Design review of a minibinder against a PrtN family protein

The site on this target, a pyocin activator PrtN family protein from an unclassified Endozoicomonas, posed a problem of mixed chemistry. Its mostly helical surface offered aromatic and aliphatic side chains for burial, but among them lay charged groups that needed water or a polar partner. A binder had to cover the former without stranding the latter. Every structure and binding outcome here was computed, with no measured affinity behind it.

Target sequence: MDITFALLARYKSPFVALEEVCEDFFKVSPRKTKLLVASGEFPIPVTRTTSSQKAPYLIKVDDLAKYLDECYASSRDEWERVNRLR

Starting binder, 67 residues: SPFNYSPEEIERMRRELRREARVLADVNALRAARGLPPSARHGGLAVTPDAYLRLLLDFIDEAERAS

In the starting model, the binder's first helix ran along target Y72, R76, E78, W79 and V82. The loop after it crossed target F25, F26 and Y67, and its second helix covered the target's N-terminal stretch. Each candidate was made from the best design so far, called the parent, and compared with it.

The first candidate carried T48S in the binder's loop, where threonine made a backbone-to-backbone hydrogen bond with target F25 and rested against target K27. Predicted binding improved after T48S, and the candidate became the parent. Serine kept the hydrogen bond but did not touch K27 in this model. Removing the branching methyl may have eased the loop's conformation, though the contacts did not explain the gain.

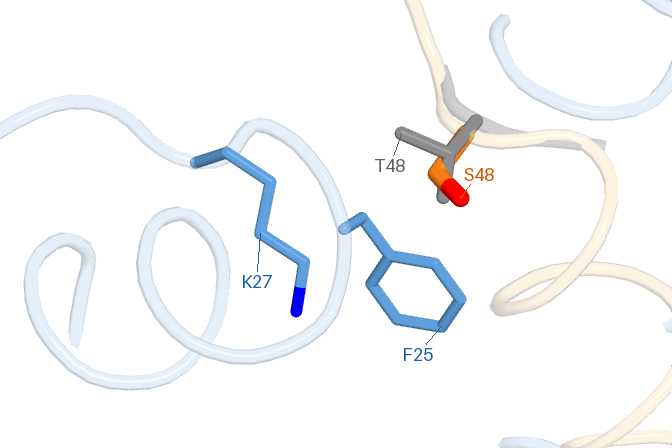
T48S beside target F25 and K27, with the old side chain gray, the new one orange and target residues blue. Here and below, any dashes link polar atoms that lie close in one sampled model; a bond that most other predictions lack is treated as absent in the text.

E20L changed a first-helix glutamate that lay against target Y72. Following this mutation, modelled binding was enhanced, and it was carried forward. Leucine met the same tyrosine, probably giving the ring a better nonpolar partner while avoiding the cost of partly burying a carboxylate.

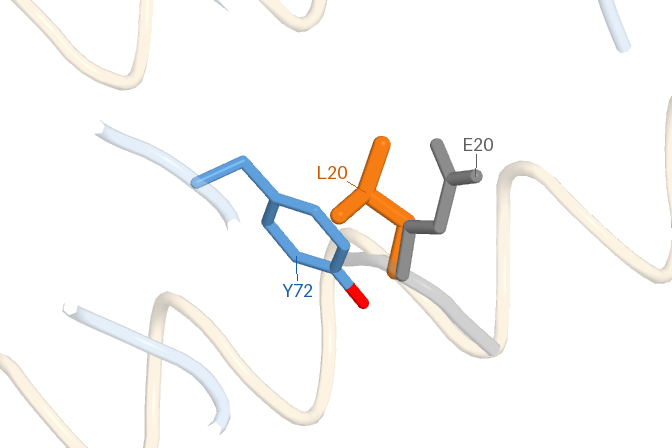
E20L beside target Y72.

One helical turn along, L24T replaced a leucine that also leaned on target Y72. The computed change in binding was a decrease, so the parent stayed. Threonine formed a hydrogen bond to Y72, but this apparently did not repay the lost hydrophobic contact. Threonine also tends to suit a helix less well than leucine.

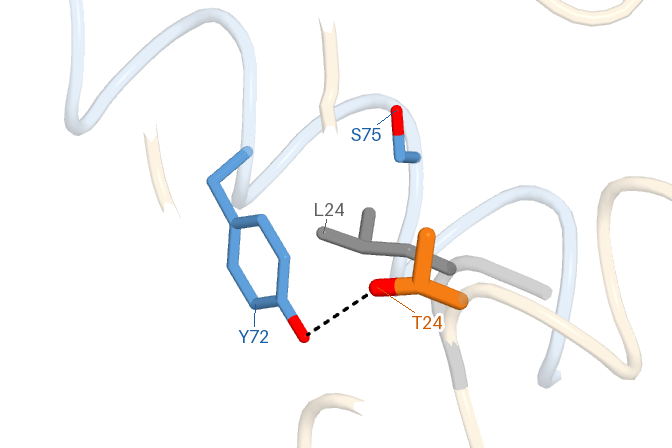
L24T with target Y72 and S75.

A51K altered the second helix, where alanine sat against target F25. The target was predicted to be bound far worse than by the parent, and the mutation was dropped. No reliable arrangement of the complex emerged, so the lysine's contacts could not be read. A long, charged side chain plausibly could not fit where a methyl group had met an aromatic ring.

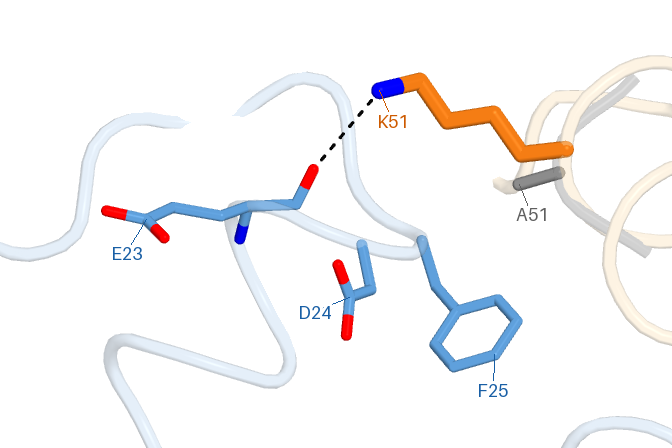
A51K with target E23, D24 and F25.

R41P replaced a loop arginine that had no consistent contact with the target. The predicted consequence was strengthened binding, and this candidate became the parent. Proline settled against target C71, while the neighboring binder H42 lost its contact with C71 and its backbone hydrogen bond to target Y67. Binder V23 gained target Y72 and R76, and binder L55 lost target I3. Proline may have helped both by supplying a compact nonpolar surface and by restricting the loop's backbone.

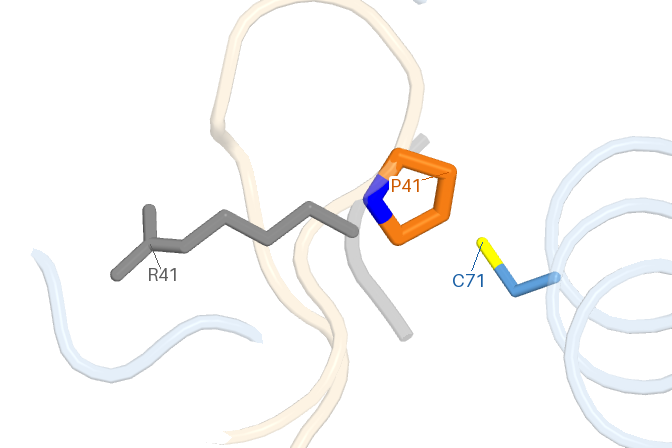
R41P beside target C71.

A46V enlarged a loop alanine that only grazed target F25 and F26. Modelled binding deteriorated, and alanine was retained. Valine engaged those rings no more closely, and binder V23 and L24 both lost contact with target Y72. The branched residue may have shifted the loop and disturbed the seating of the first helix.

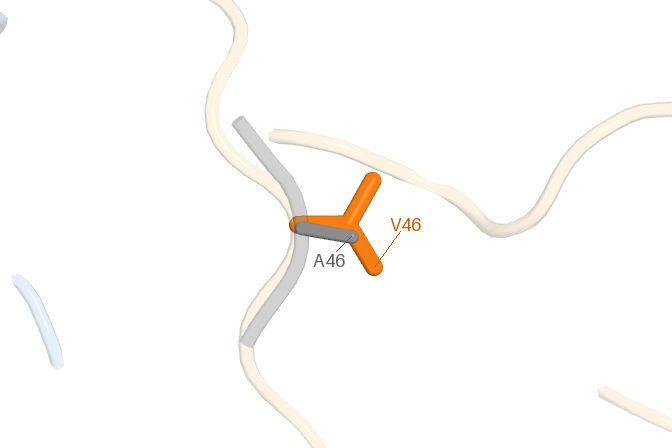
A46V, with no target residue near enough to be drawn.

L55F changed a second-helix leucine nestled among target A6, L7, R10 and F25. Following the mutation, predicted binding was essentially unaltered, and the parent stayed. Phenylalanine reached the same residues. Elsewhere, binder F3 and Y5 gained target F5 and binder F59 gained target M1, while binder E16 lost M1 and binder Y52 and L56 lost target I3. The pocket seemed to accept a larger hydrophobe through a rearrangement with no net benefit.

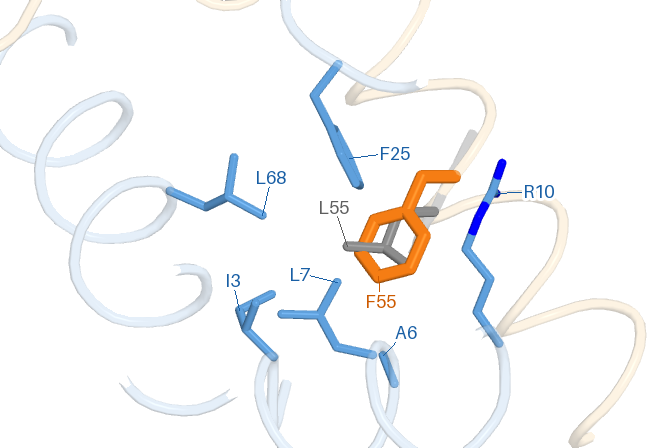
L55F among target I3, A6, L7, R10, F25 and L68.

V27G removed a first-helix side chain that touched target E78 and W79. The computed result was a decrease in binding, and valine was kept. Glycine only brushed E78, and binder V23 lost target Y72. A new salt bridge from binder R34 to target E78 evidently did not compensate. Lost nonpolar contact and glycine's tendency to loosen helices were both likely contributors.

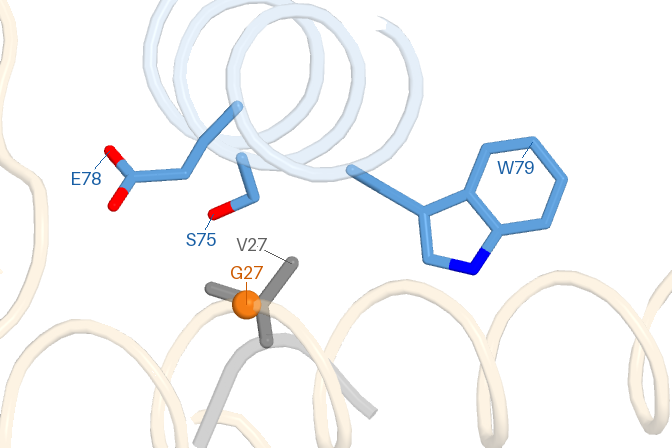
V27G with target S75, E78 and W79.

L24F revisited the first-helix leucine lying on target Y72. The target was predicted to be bound better than by the parent, and the candidate took its place. Phenylalanine kept Y72 and extended to target S75, which binder V23 now touched too. Together with the threonine result, this suggested that nonpolar coverage mattered more here than a hydrogen bond.

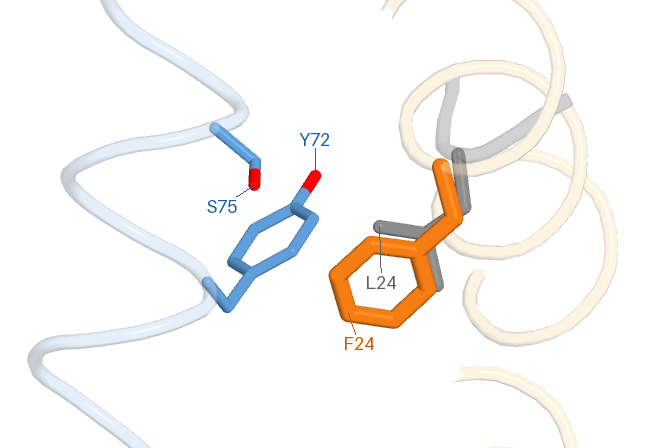
L24F with target Y72 and S75.

E16V/D26L replaced two acidic residues in the first helix. Binder E16 had touched target M1 and hydrogen-bonded to its backbone, while binder D26 had both rested on and hydrogen-bonded to target W79. The predicted consequence was preserved binding, and neither mutation was adopted. Valine and leucine kept the respective partners without the hydrogen bonds. Nonpolar contact may have substituted for those bonds, or the two mutations may have offset each other.

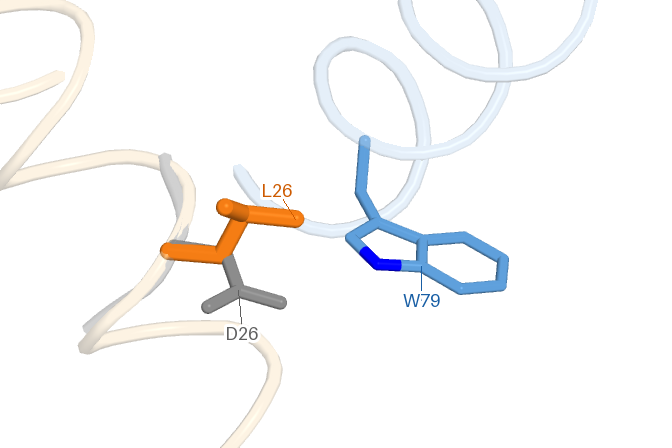
D26L beside target W79.

L30F changed a first-helix leucine in contact with target V82. Modelled binding remained comparable, and the parent was kept. Phenylalanine still met V82, and binder S39 gained a hydrogen bond to target E78. The larger ring apparently found little additional surface to bury.

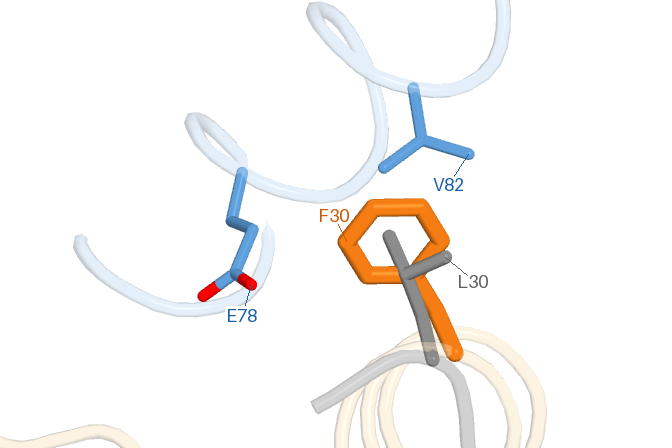
L30F with target E78 and V82.

L55V shortened the second-helix leucine, which in this parent touched target I3, A6, L7, R10 and F25. Following this mutation, predicted binding was greatly reduced, and leucine stayed. Valine kept the other partners but no longer reached R10. Since phenylalanine had been tolerated, the pocket probably needed a side chain long enough to fill it, and valine's lower helix propensity may have added to the cost.

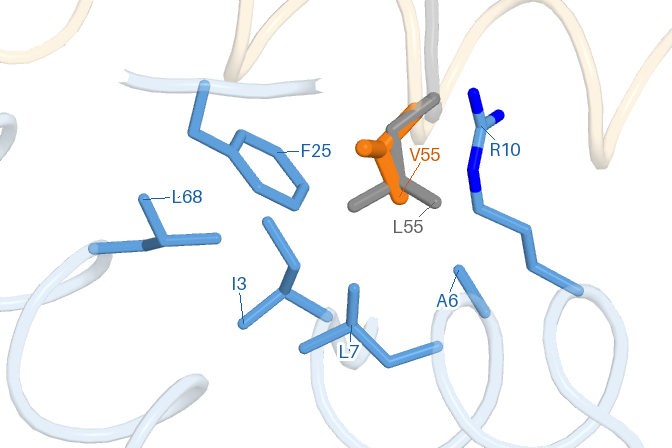
L55V among target I3, A6, L7, R10, F25 and L68.

L17A/F24L trimmed a first-helix leucine that scarcely reached target M1 and reverted the phenylalanine lying against target Y72 and S75. The computed change was an increase in binding, and both mutations entered the parent. Alanine made no persistent target contact, and the restored leucine touched only Y72. Binder L45 gained target Y67, binder E16 lost its contact and hydrogen bond with target M1, and binder V23 lost target S75. Binder R19 also came close to the like-charged target R76. These shifts did not readily explain the gain, and neither mutation could be credited alone. Given the earlier advantage of phenylalanine, the result did not establish leucine as the better residue at binder position 24.

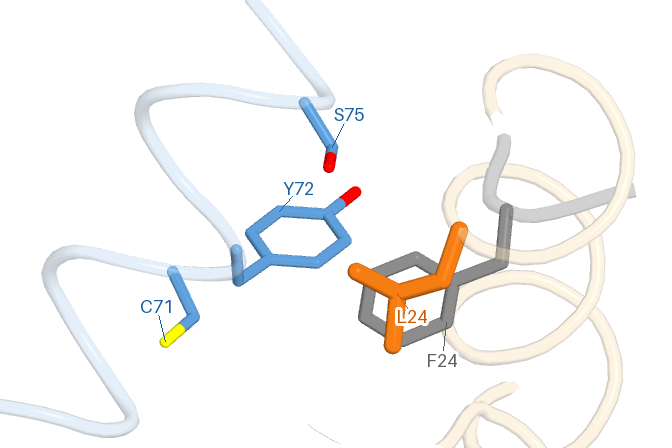
F24L with target C71, Y72 and S75.

R19M/L30M replaced the first-helix arginine near target R76 and the leucine resting on target V82. The expected consequence was preserved binding, so the parent stood. Binder M19 had no regular target partner, and binder M30 kept V82. Removing the close pair of positive charges brought no evident benefit, perhaps because water already screened them.

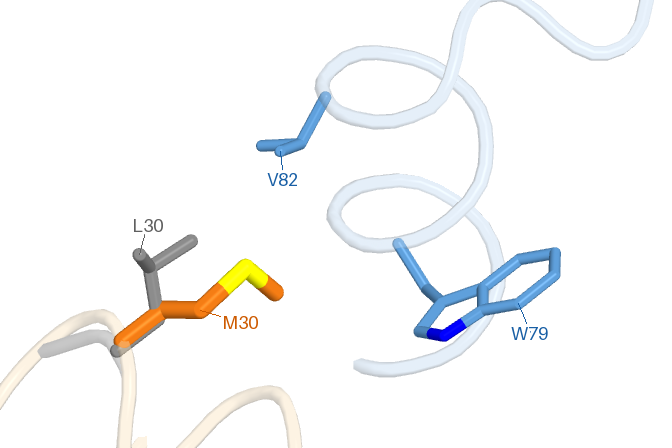
L30M with target W79 and V82.

P41L/L56F changed the loop proline, by then touching target Y67, E70 and C71, and a second-helix leucine on target M1. Predicted binding deteriorated sharply, and the pair was discarded. Binder L41 kept only C71, while binder F56 reached target I3 as well as M1. Binder V23 lost target R76 and W79, and binder R19 moved away from R76, although binder D26, V47 and Y52 gained target W79, Y67 and L68, respectively. A loosened loop or crowding by the new ring could have reseated the binder, but the two effects were not separated.

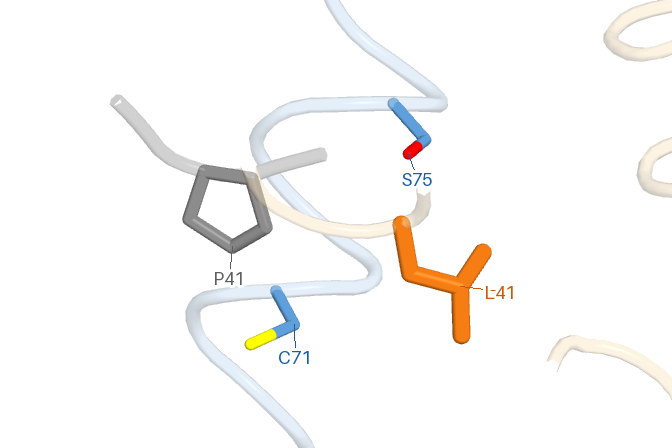
P41L with target C71 and S75, the old binder superimposed on the new pose.

L20Y/P41I altered the first-helix leucine on target Y72 and the same proline against target Y67, E70 and C71. Following these mutations, modelled binding was reduced, and neither was kept. Tyrosine still met Y72, and isoleucine held E70 and C71 but not Y67. Binder V47 also lost target F26 and C71. This again fitted a role for proline in organizing the loop, although the bulkier tyrosine might have shared the blame.

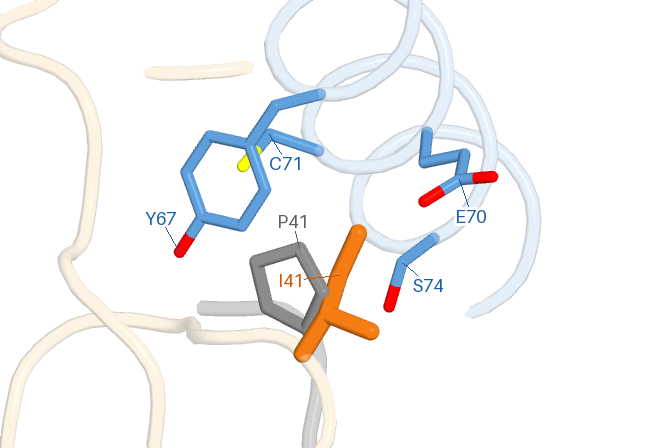
P41I with target Y67, E70, C71 and S74.

R19F changed only the first-helix arginine that approached target R76. There was no appreciable change in computed binding, and the parent was retained. Phenylalanine removed the like-charge pairing and lay against target W79. As with methionine, the lack of benefit suggested a peripheral position where neither the repulsion nor an added contact counted for much.

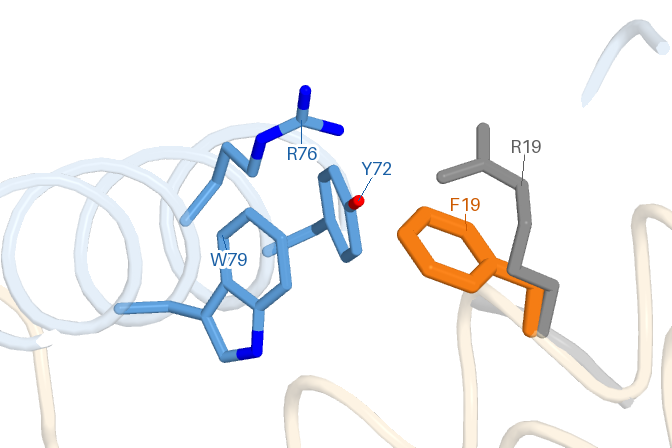
R19F with target Y72, R76 and W79.

The best design overall was the one produced by L17A/F24L. With position 24 back at leucine, it differed from the start by L17A/E20L/R41P/T48S. It was predicted to bind far better than the starting binder, and its interface was modelled with confidence.

Final binder sequence: SPFNYSPEEIERMRREARRLARVLADVNALRAARGLPPSAPHGGLAVSPDAYLRLLLDFIDEAERAS

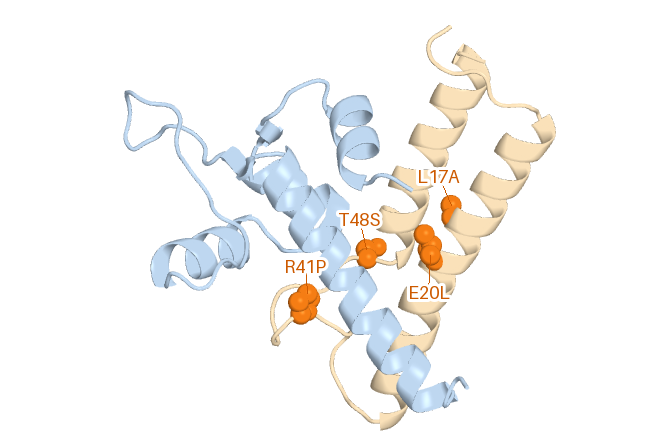
The whole final complex, with the target pale blue, the binder pale orange and side chains that differ from the start shown as orange spheres.

Taken together, the predictions favored well-fitted nonpolar side chains along both binder helices. In the first, that meant leucine at position 20 and leucine or phenylalanine at 24 against target Y72, with valine at 27 against target E78 and W79. In the second, they favored a small residue at 51, alanine against target F25, and leucine or phenylalanine at 55 to fill the pocket reaching to target R10. In the loop, they favored proline at 41 beside target C71 and serine at 48, whose backbone bonded to target F25. Binder V23, L45, V47, Y52 and F59 supplied further hydrophobic contact, and salt bridges joined binder R31 to target E78 and binder D58 to target R10, though none of these positions was tested by mutation.

Binder positions 16, 19, 26 and 30 accepted the hydrophobic replacements tried with no predicted gain. The models argued against lysine at 51, valine at 46 or 55, glycine at 27 and threonine at 24. They also disfavored both candidates that gave up proline at 41, with the caution that each carried a second mutation.